The starting design was a 76-residue minibinder, modelled against a resolvase/invertase-type recombinase catalytic domain-containing protein from Clostridia.

Starting design: NSEFEKDLYDPGGGFRDIFIEMQKKHPENLKKFLKRAKEKGAKLIFDEETGKLLMDPESFQVLVKLYKEYEKEQQQ

Target: MGQGKRAWIYCAIDAPEDRNGALKSQFKQLIDYGEQMGFELVGSSSDVGTTPLWNRNGFRHFIEAVQKEQIDVLLIVNRGRLSRSSMQLARFQILQESYDVDAYSPLEGKIEFGS

A model of the two together, with the target as the first chain:
Amino acid sequence: MGQGKRAWIYCAIDAPEDRNGALKSQFKQLIDYGEQMGFELVGSSSDVGTTPLWNRNGFRHFIEAVQKEQIDVLLIVNRGRLSRSSMQLARFQILQESYDVDAYSPLEGKIEFGS
Amino acid sequence: NSEFEKDLYDPGGGFRDIFIEMQKKHPENLKKFLKRAKEKGAKLIFDEETGKLLMDPESFQVLVKLYKEYEKEQQQ
Repeated sequence: MGQGKRAWIYCAIDAPEDRNGALKSQFKQLIDYGEQMGFELVGSSSDVGTTPLWNRNGFRHFIEAVQKEQIDVLLIVNRGRLSRSSMQLARFQILQESYDVDAYSPLEGKIEFGS
Repeated sequence: NSEFEKDLYDPGGGFRDIFIEMQKKHPENLKKFLKRAKEKGAKLIFDEETGKLLMDPESFQVLVKLYKEYEKEQQQ
């Protein structure tokens, strides 16, 4: 079911700078997970700081690829990498429905928002 | 716009951070890695003004495969 799907890796931390290599660690983990799941890994982006999800530059790169119909799957280490804001997540769910994009996490499996 | 420019994206902290680490610890390994990536068809653009590393999806996949091989070699 996930085999052959095109996946985007998204890494994020709340700190304004990545002094401990957390973005690199997330990236390596998600590469391994995506290969395990049989996803076709096609790109990645990252963000630092507490900017609202839809204003983050790295997340916008993912959105642009989705809008070009290039992406089927978003890979994140956990749902907290996106947002705690129900409004920001509702907007993401609309994107998911509009473009048939699923989110996966190594810790959570396929992520279902709004449940 | 060219097809290549149409597909370019910035992989963010992913491979850029890996390359910075390789340059710091094993600079000859980075040189070999990038040469091998180019030989396998990867097209990478380092944007000096923004510090971004740009590539298309095909090039990203080349890097993923080469990086997995590199990691295995480092474990001996």

All structures here were predicted, and every effect on binding came from a calculation rather than an experiment.

The binder's loop around positions 9–14 lay beside the target strand G43–S46, hydrogen-bonding to it and reaching target W8 and H61. Binder F15 and I18 leaned on target F27. From another helix, binder F60 lay between target F27 and L41–S44. Salt bridges joined binder E21 to target K24 and K28, and binder K68 to target D32. This design was the first reference, the running best on which each candidate was built and against which it was judged.

## Candidate 1: D10E/F60I

D10E/F60I was predicted to be deleterious. Binder D10 had touched target H61, while F60 had covered target F27 and L41–S44. Losing the ring may have been costly, but the model could not place this candidate reliably, and neither mutation was tested alone.

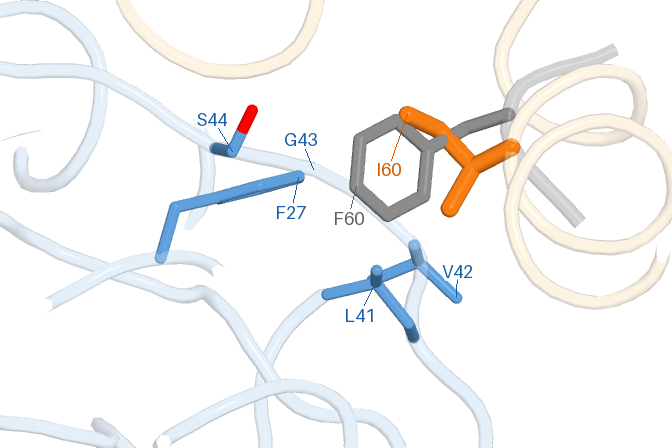
F60I near target F27 and L41–S44, with the old side chain gray, the new one orange and target residues blue. Only one of the repeated predictions is pictured each time, with dashes for its possible hydrogen bonds; the discussion ignores those that don't recur across predictions.

## Candidate 2: P11I/F46Y

With P11I/F46Y, the modelled interface improved, and both mutations were carried forward. Binder I11 met target W8, and the backbones of binder I11 and G13 paired with that of target S44. Unlike proline, isoleucine has a backbone NH, which may have helped this pairing. Binder position 46 made no consistent target contact before or after, although an indirect contribution remained possible.

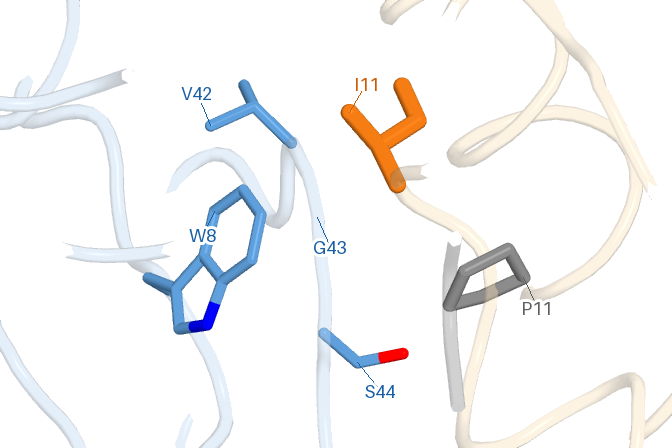
P11I beside target W8 and V42–S44.

## Candidate 3: F15M/F60M

F15M/F60M was predicted to destabilize the complex. Binder M15 still reached target F27, but M60 lacked the phenylalanine's contacts with target V42 and S44. Flexible chains probably covered this surface less well than flat rings.

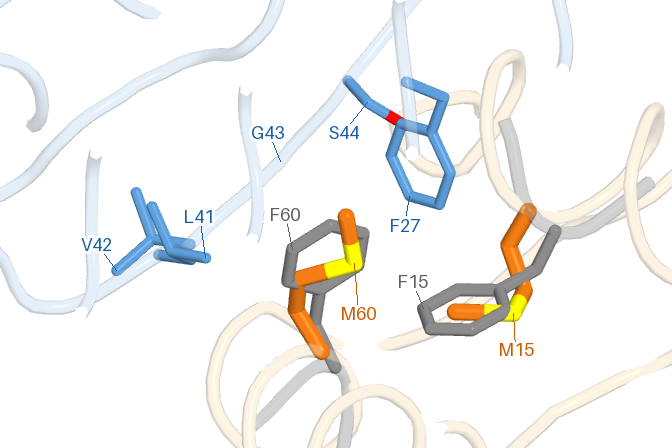
F15M and F60M with target F27 and L41–S44.

## Candidate 4: I11L/Q61E

The I11L/Q61E candidate was less likely to bind, by the model. Binder L11 preserved the contacts with target W8 and S44, whereas E61 lost the glutamine's hydrogen bond to target E40. Repulsion between the two carboxylates was a plausible cause.

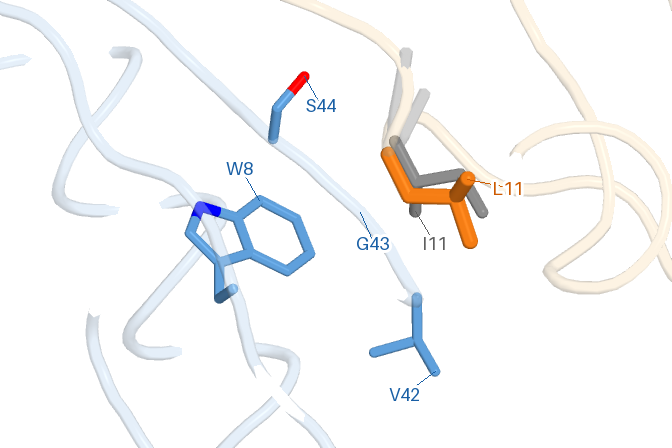
I11L beside target W8 and V42–S44.

## Candidate 5: G14W/F60N

G14W/F60N was predicted to be strongly deleterious, and no dependable placement emerged. The backbone of binder G14 had bonded to target S44. Tryptophan may have crowded that loop, while the small, polar asparagine may have left the phenylalanine's site underfilled.

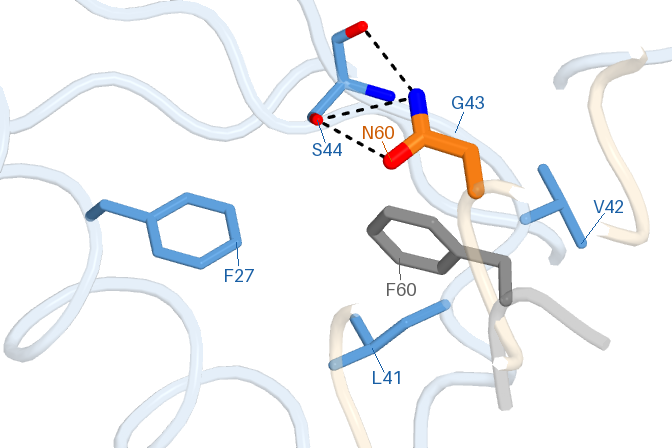
F60N near target F27 and L41–S44.

## Candidate 6: I11L/G14L

The modelled interface deteriorated sharply with I11L/G14L. Binder L11 kept the isoleucine's contacts, and L14 reached target F27 and S46. However, binder positions 13 and 14 lost backbone bonds to target S44, and binder D10 left target H61. The loop's fit seemed to depend on glycine's small size or flexibility.

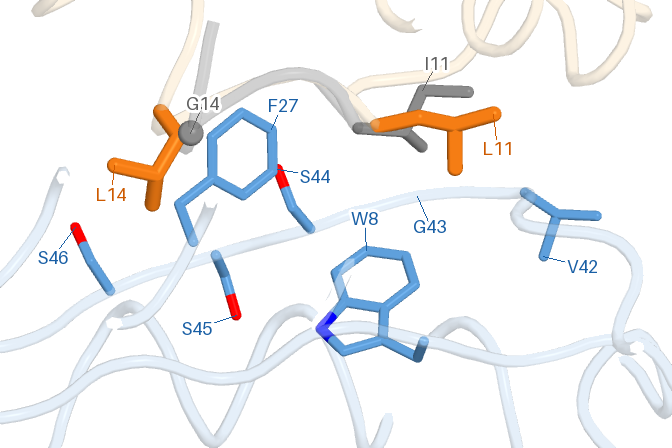
I11L and G14L with target W8, F27 and V42–S46.

## Candidate 7: I11L/Q61K

I11L/Q61K made binding less likely, by the model. Binder K61 formed a salt bridge with target E40, but binder L11 came away from the target, and G13 and G14 lost backbone bonds to target S44. The bridge from binder K68 to target E35 also disappeared. The new charge pair apparently could not repay these losses.

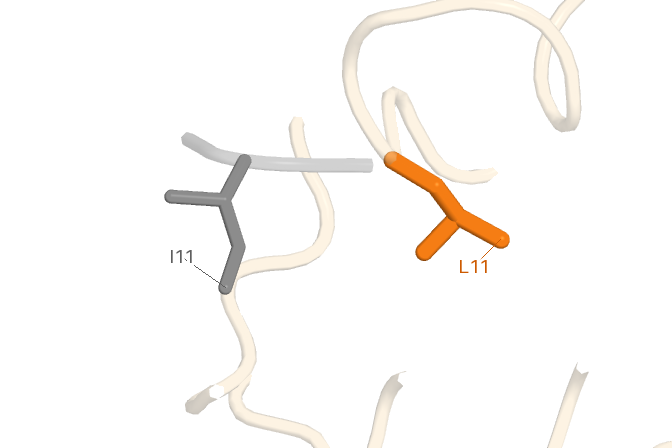
I11L, with the old binder laid onto the new pose and no target residue close enough to draw.

## Candidate 8: G12P/F60Y

G12P/F60Y was predicted to destabilize the complex greatly. Binder G12 had only grazed target S44, and the new arrangement was too uncertain to read. Proline could have restricted the loop, or tyrosine's hydroxyl could have fitted poorly where binder F60 had sat.

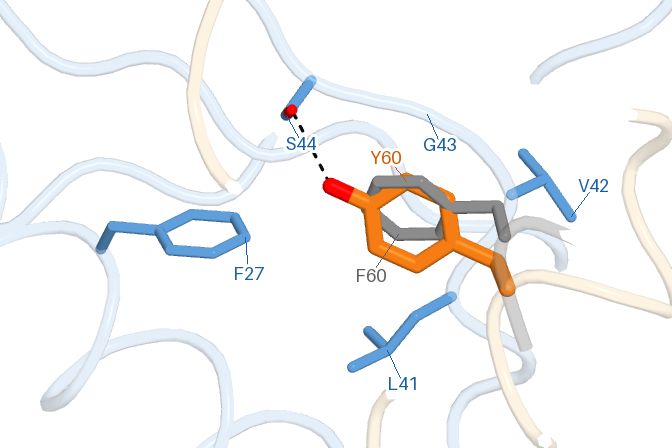
F60Y near target F27 and L41–S44.

## Candidate 9: Q61L

On its own, Q61L was predicted to be deleterious. Binder Q61 had hydrogen-bonded to target E40, whereas leucine merely brushed target E40 and L41. It probably gave up a polar contact without supplying enough packing in return.

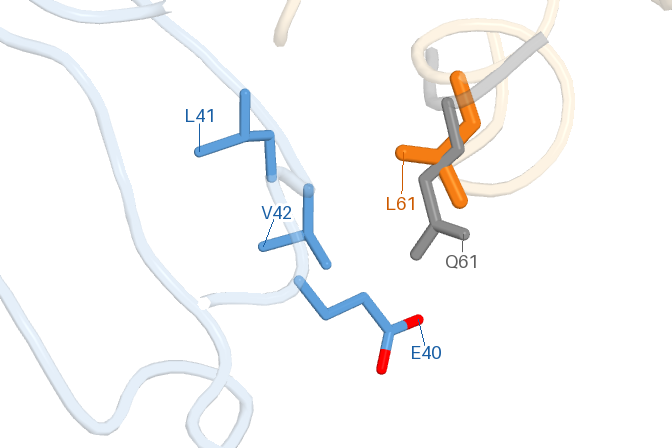
Q61L beside target E40, L41 and V42.

## Candidate 10: V64R/E71Q

By the model, V64R/E71Q was far less likely to bind. Binder V64 had rested against target I31, and binder E71 had paired with target K28. No trustworthy geometry was obtained, but putting a bulky charge at a nonpolar contact and removing a salt bridge could both have hurt.

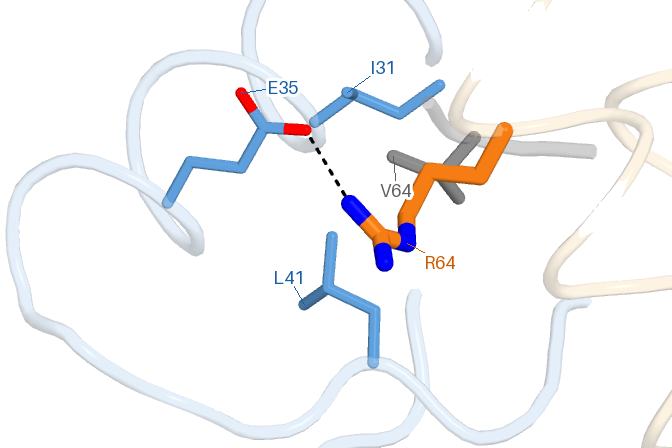
V64R near target I31, E35 and L41.

## Candidate 11: G12S/F60H

G12S/F60H was predicted to be beneficial and became the reference. Binder S12 hydrogen-bonded to target H61. Binder H60 gave up target F27 but stayed against L41–G43, adding hydrogen bonds to target S44 and the L41 backbone. Binder Y9 gained target W8, V42 and A65, while binder I11 and G13 lost their backbone pairing with target S44. The gains presumably outweighed the losses, though this candidate could not separate the two mutations.

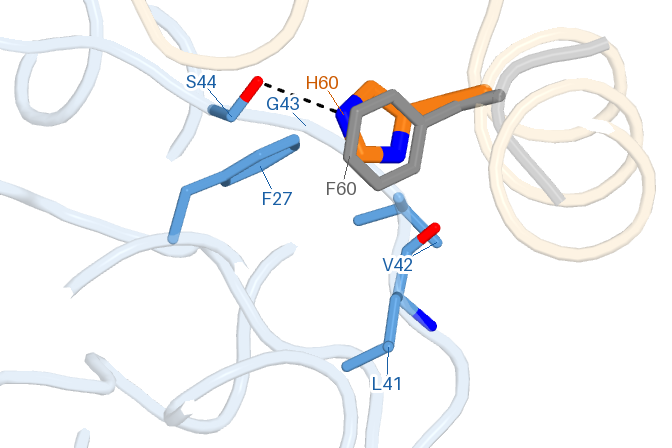
F60H near target F27 and L41–S44.

## Candidate 12: D10T

D10T was predicted to stabilize the complex and was kept. Threonine lay against target H61, as aspartate had, and binder E71 lost a salt bridge to target K24. These contacts did not explain the gain.

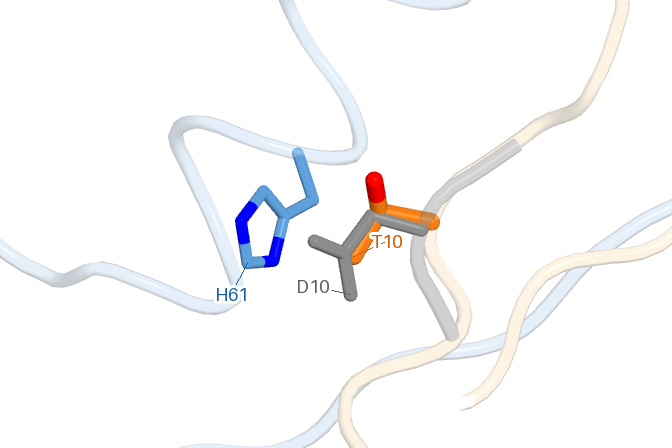
D10T beside target H61.

## Candidate 13: Y9L/Q61M

Y9L/Q61M improved the modelled interface and joined the reference. Binder L9 retained target W8 and A65 but shed the tyrosine's other contacts, while binder I11 regained target W8. Binder M61 touched target V42 as well as E40. Its unbranched chain may have settled where leucine could not, although the credit belonged to the pair.

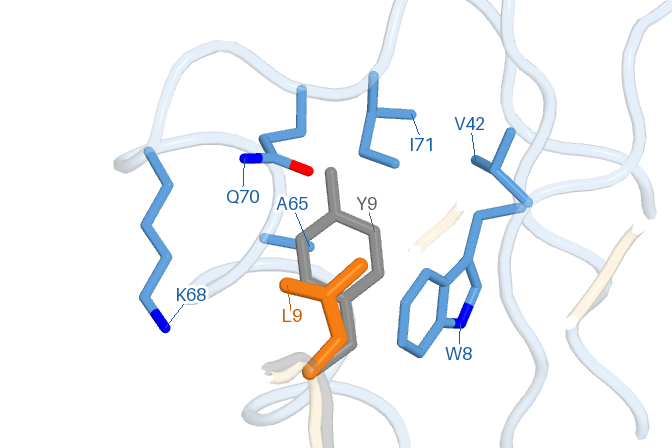
Y9L among target W8, V42, A65 and Q70.

## Candidate 14: I11L/H60F

I11L/H60F was predicted to be neutral, so the reference stayed. Binder L11 matched the isoleucine's contacts. Binder F60 exchanged the histidine's hydrogen bonds for wider packing, including target I9 and F27, while binder S12 shifted from target H61 toward S45 and S46. Either ring therefore seemed workable here.

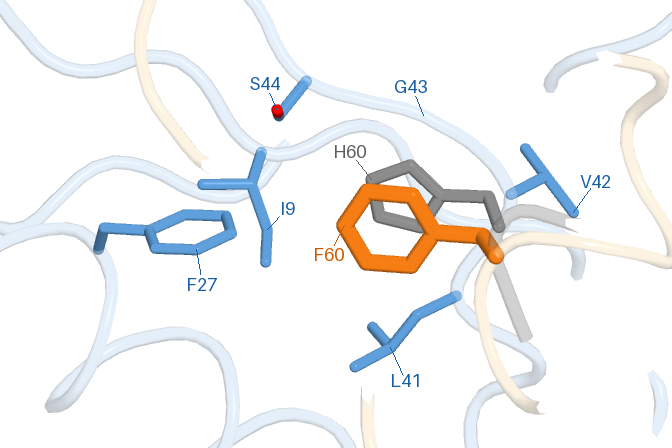
H60F with target I9, F27 and L41–S44.

## Candidate 15: L9F/S12D

L9F/S12D left predicted binding about the same and was not kept. Binder F9 reached further, to target V42, Q70 and I71. Meanwhile, binder D12 lacked the serine's hydrogen bonds to target H61 and S44, and binder I11 lost its packing. Gains and losses may have cancelled.

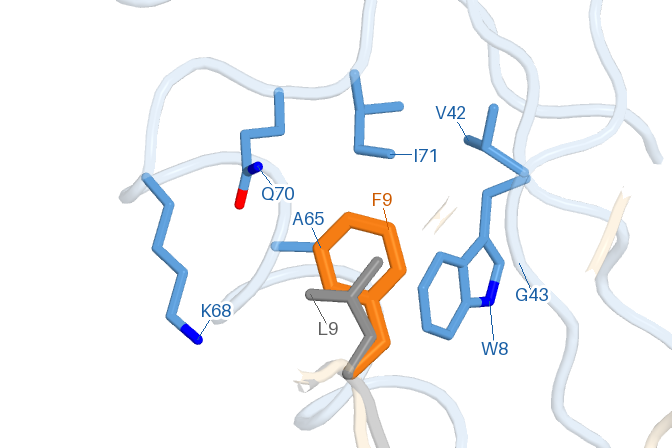
L9F among target W8, V42, A65, Q70 and I71.

## Candidate 16: Y67Q

With Y67Q, the modelled interface deteriorated markedly. Binder Y67 had only skimmed target K24 and K28, and glutamine made no lasting contact, so local changes hardly explained the effect. Further away, binder positions 11–13 lost contacts with target W8, H61 and S44, suggesting that the tyrosine supported the binder's shape or orientation.

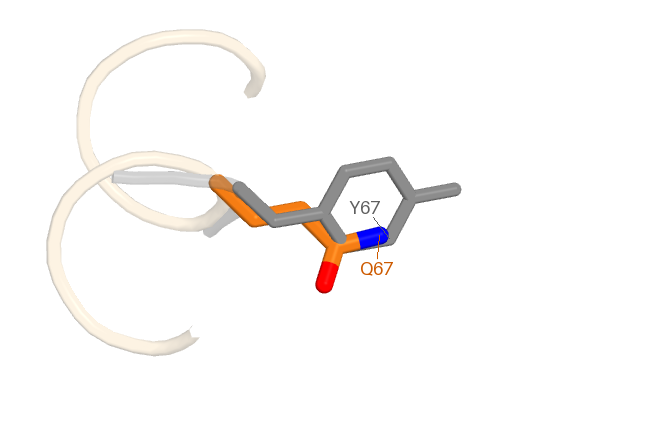
Y67Q, with the old binder laid onto the new pose and no target residue close enough to draw.

## The final design

Candidate 13 was the best overall and, by the model, far more likely to bind than the start. It carried Y9L/D10T/P11I/G12S/F46Y/F60H/Q61M, and its interface was predicted with confidence.

Final design: NSEFEKDLLTISGGFRDIFIEMQKKHPENLKKFLKRAKEKGAKLIYDEETGKLLMDPESHMVLVKLYKEYEKEQQQ

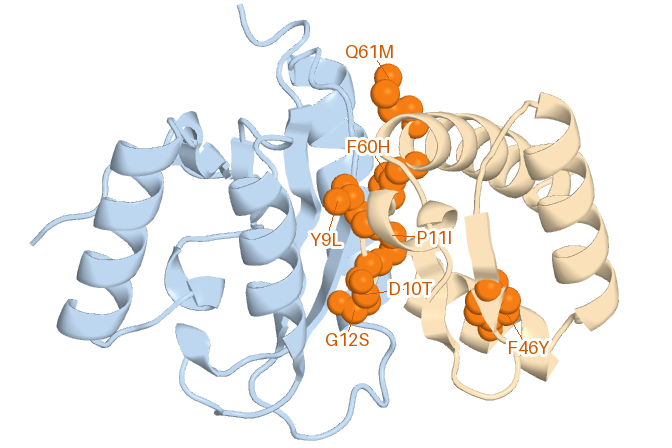
The final complex, with the target pale blue, the binder pale orange and side chains that differ from the start as orange spheres.

## What the predictions favored

The predictions favored a binder loop that hydrogen-bonded through its backbone to target S44 and S46. In that loop, they favored hydrophobic residues at 9 and 11 against target W8, threonine at 10 and serine at 12 beside target H61, and glycine at 14.

On the binder's helices, they favored histidine or phenylalanine at 60 over target L41–S44, methionine at 61 against target E40 and V42, and tyrosine at 67 despite its slight contact. The best design also kept nonpolar binder F15 and I18 on target F27, and binder V64 on target L41. Binder E21, E71 and K68 complemented the charges of target K24, K28 and E35, respectively.

The clearest mutations to avoid were Q61L and Y67Q, each predicted to be deleterious alone. Evidence from paired mutations, and so less certain, weighed against proline at binder position 11 or 12, bulk at 14, methionine at 15, either charge at 61, V64R/E71Q, and isoleucine, methionine, asparagine or tyrosine at 60.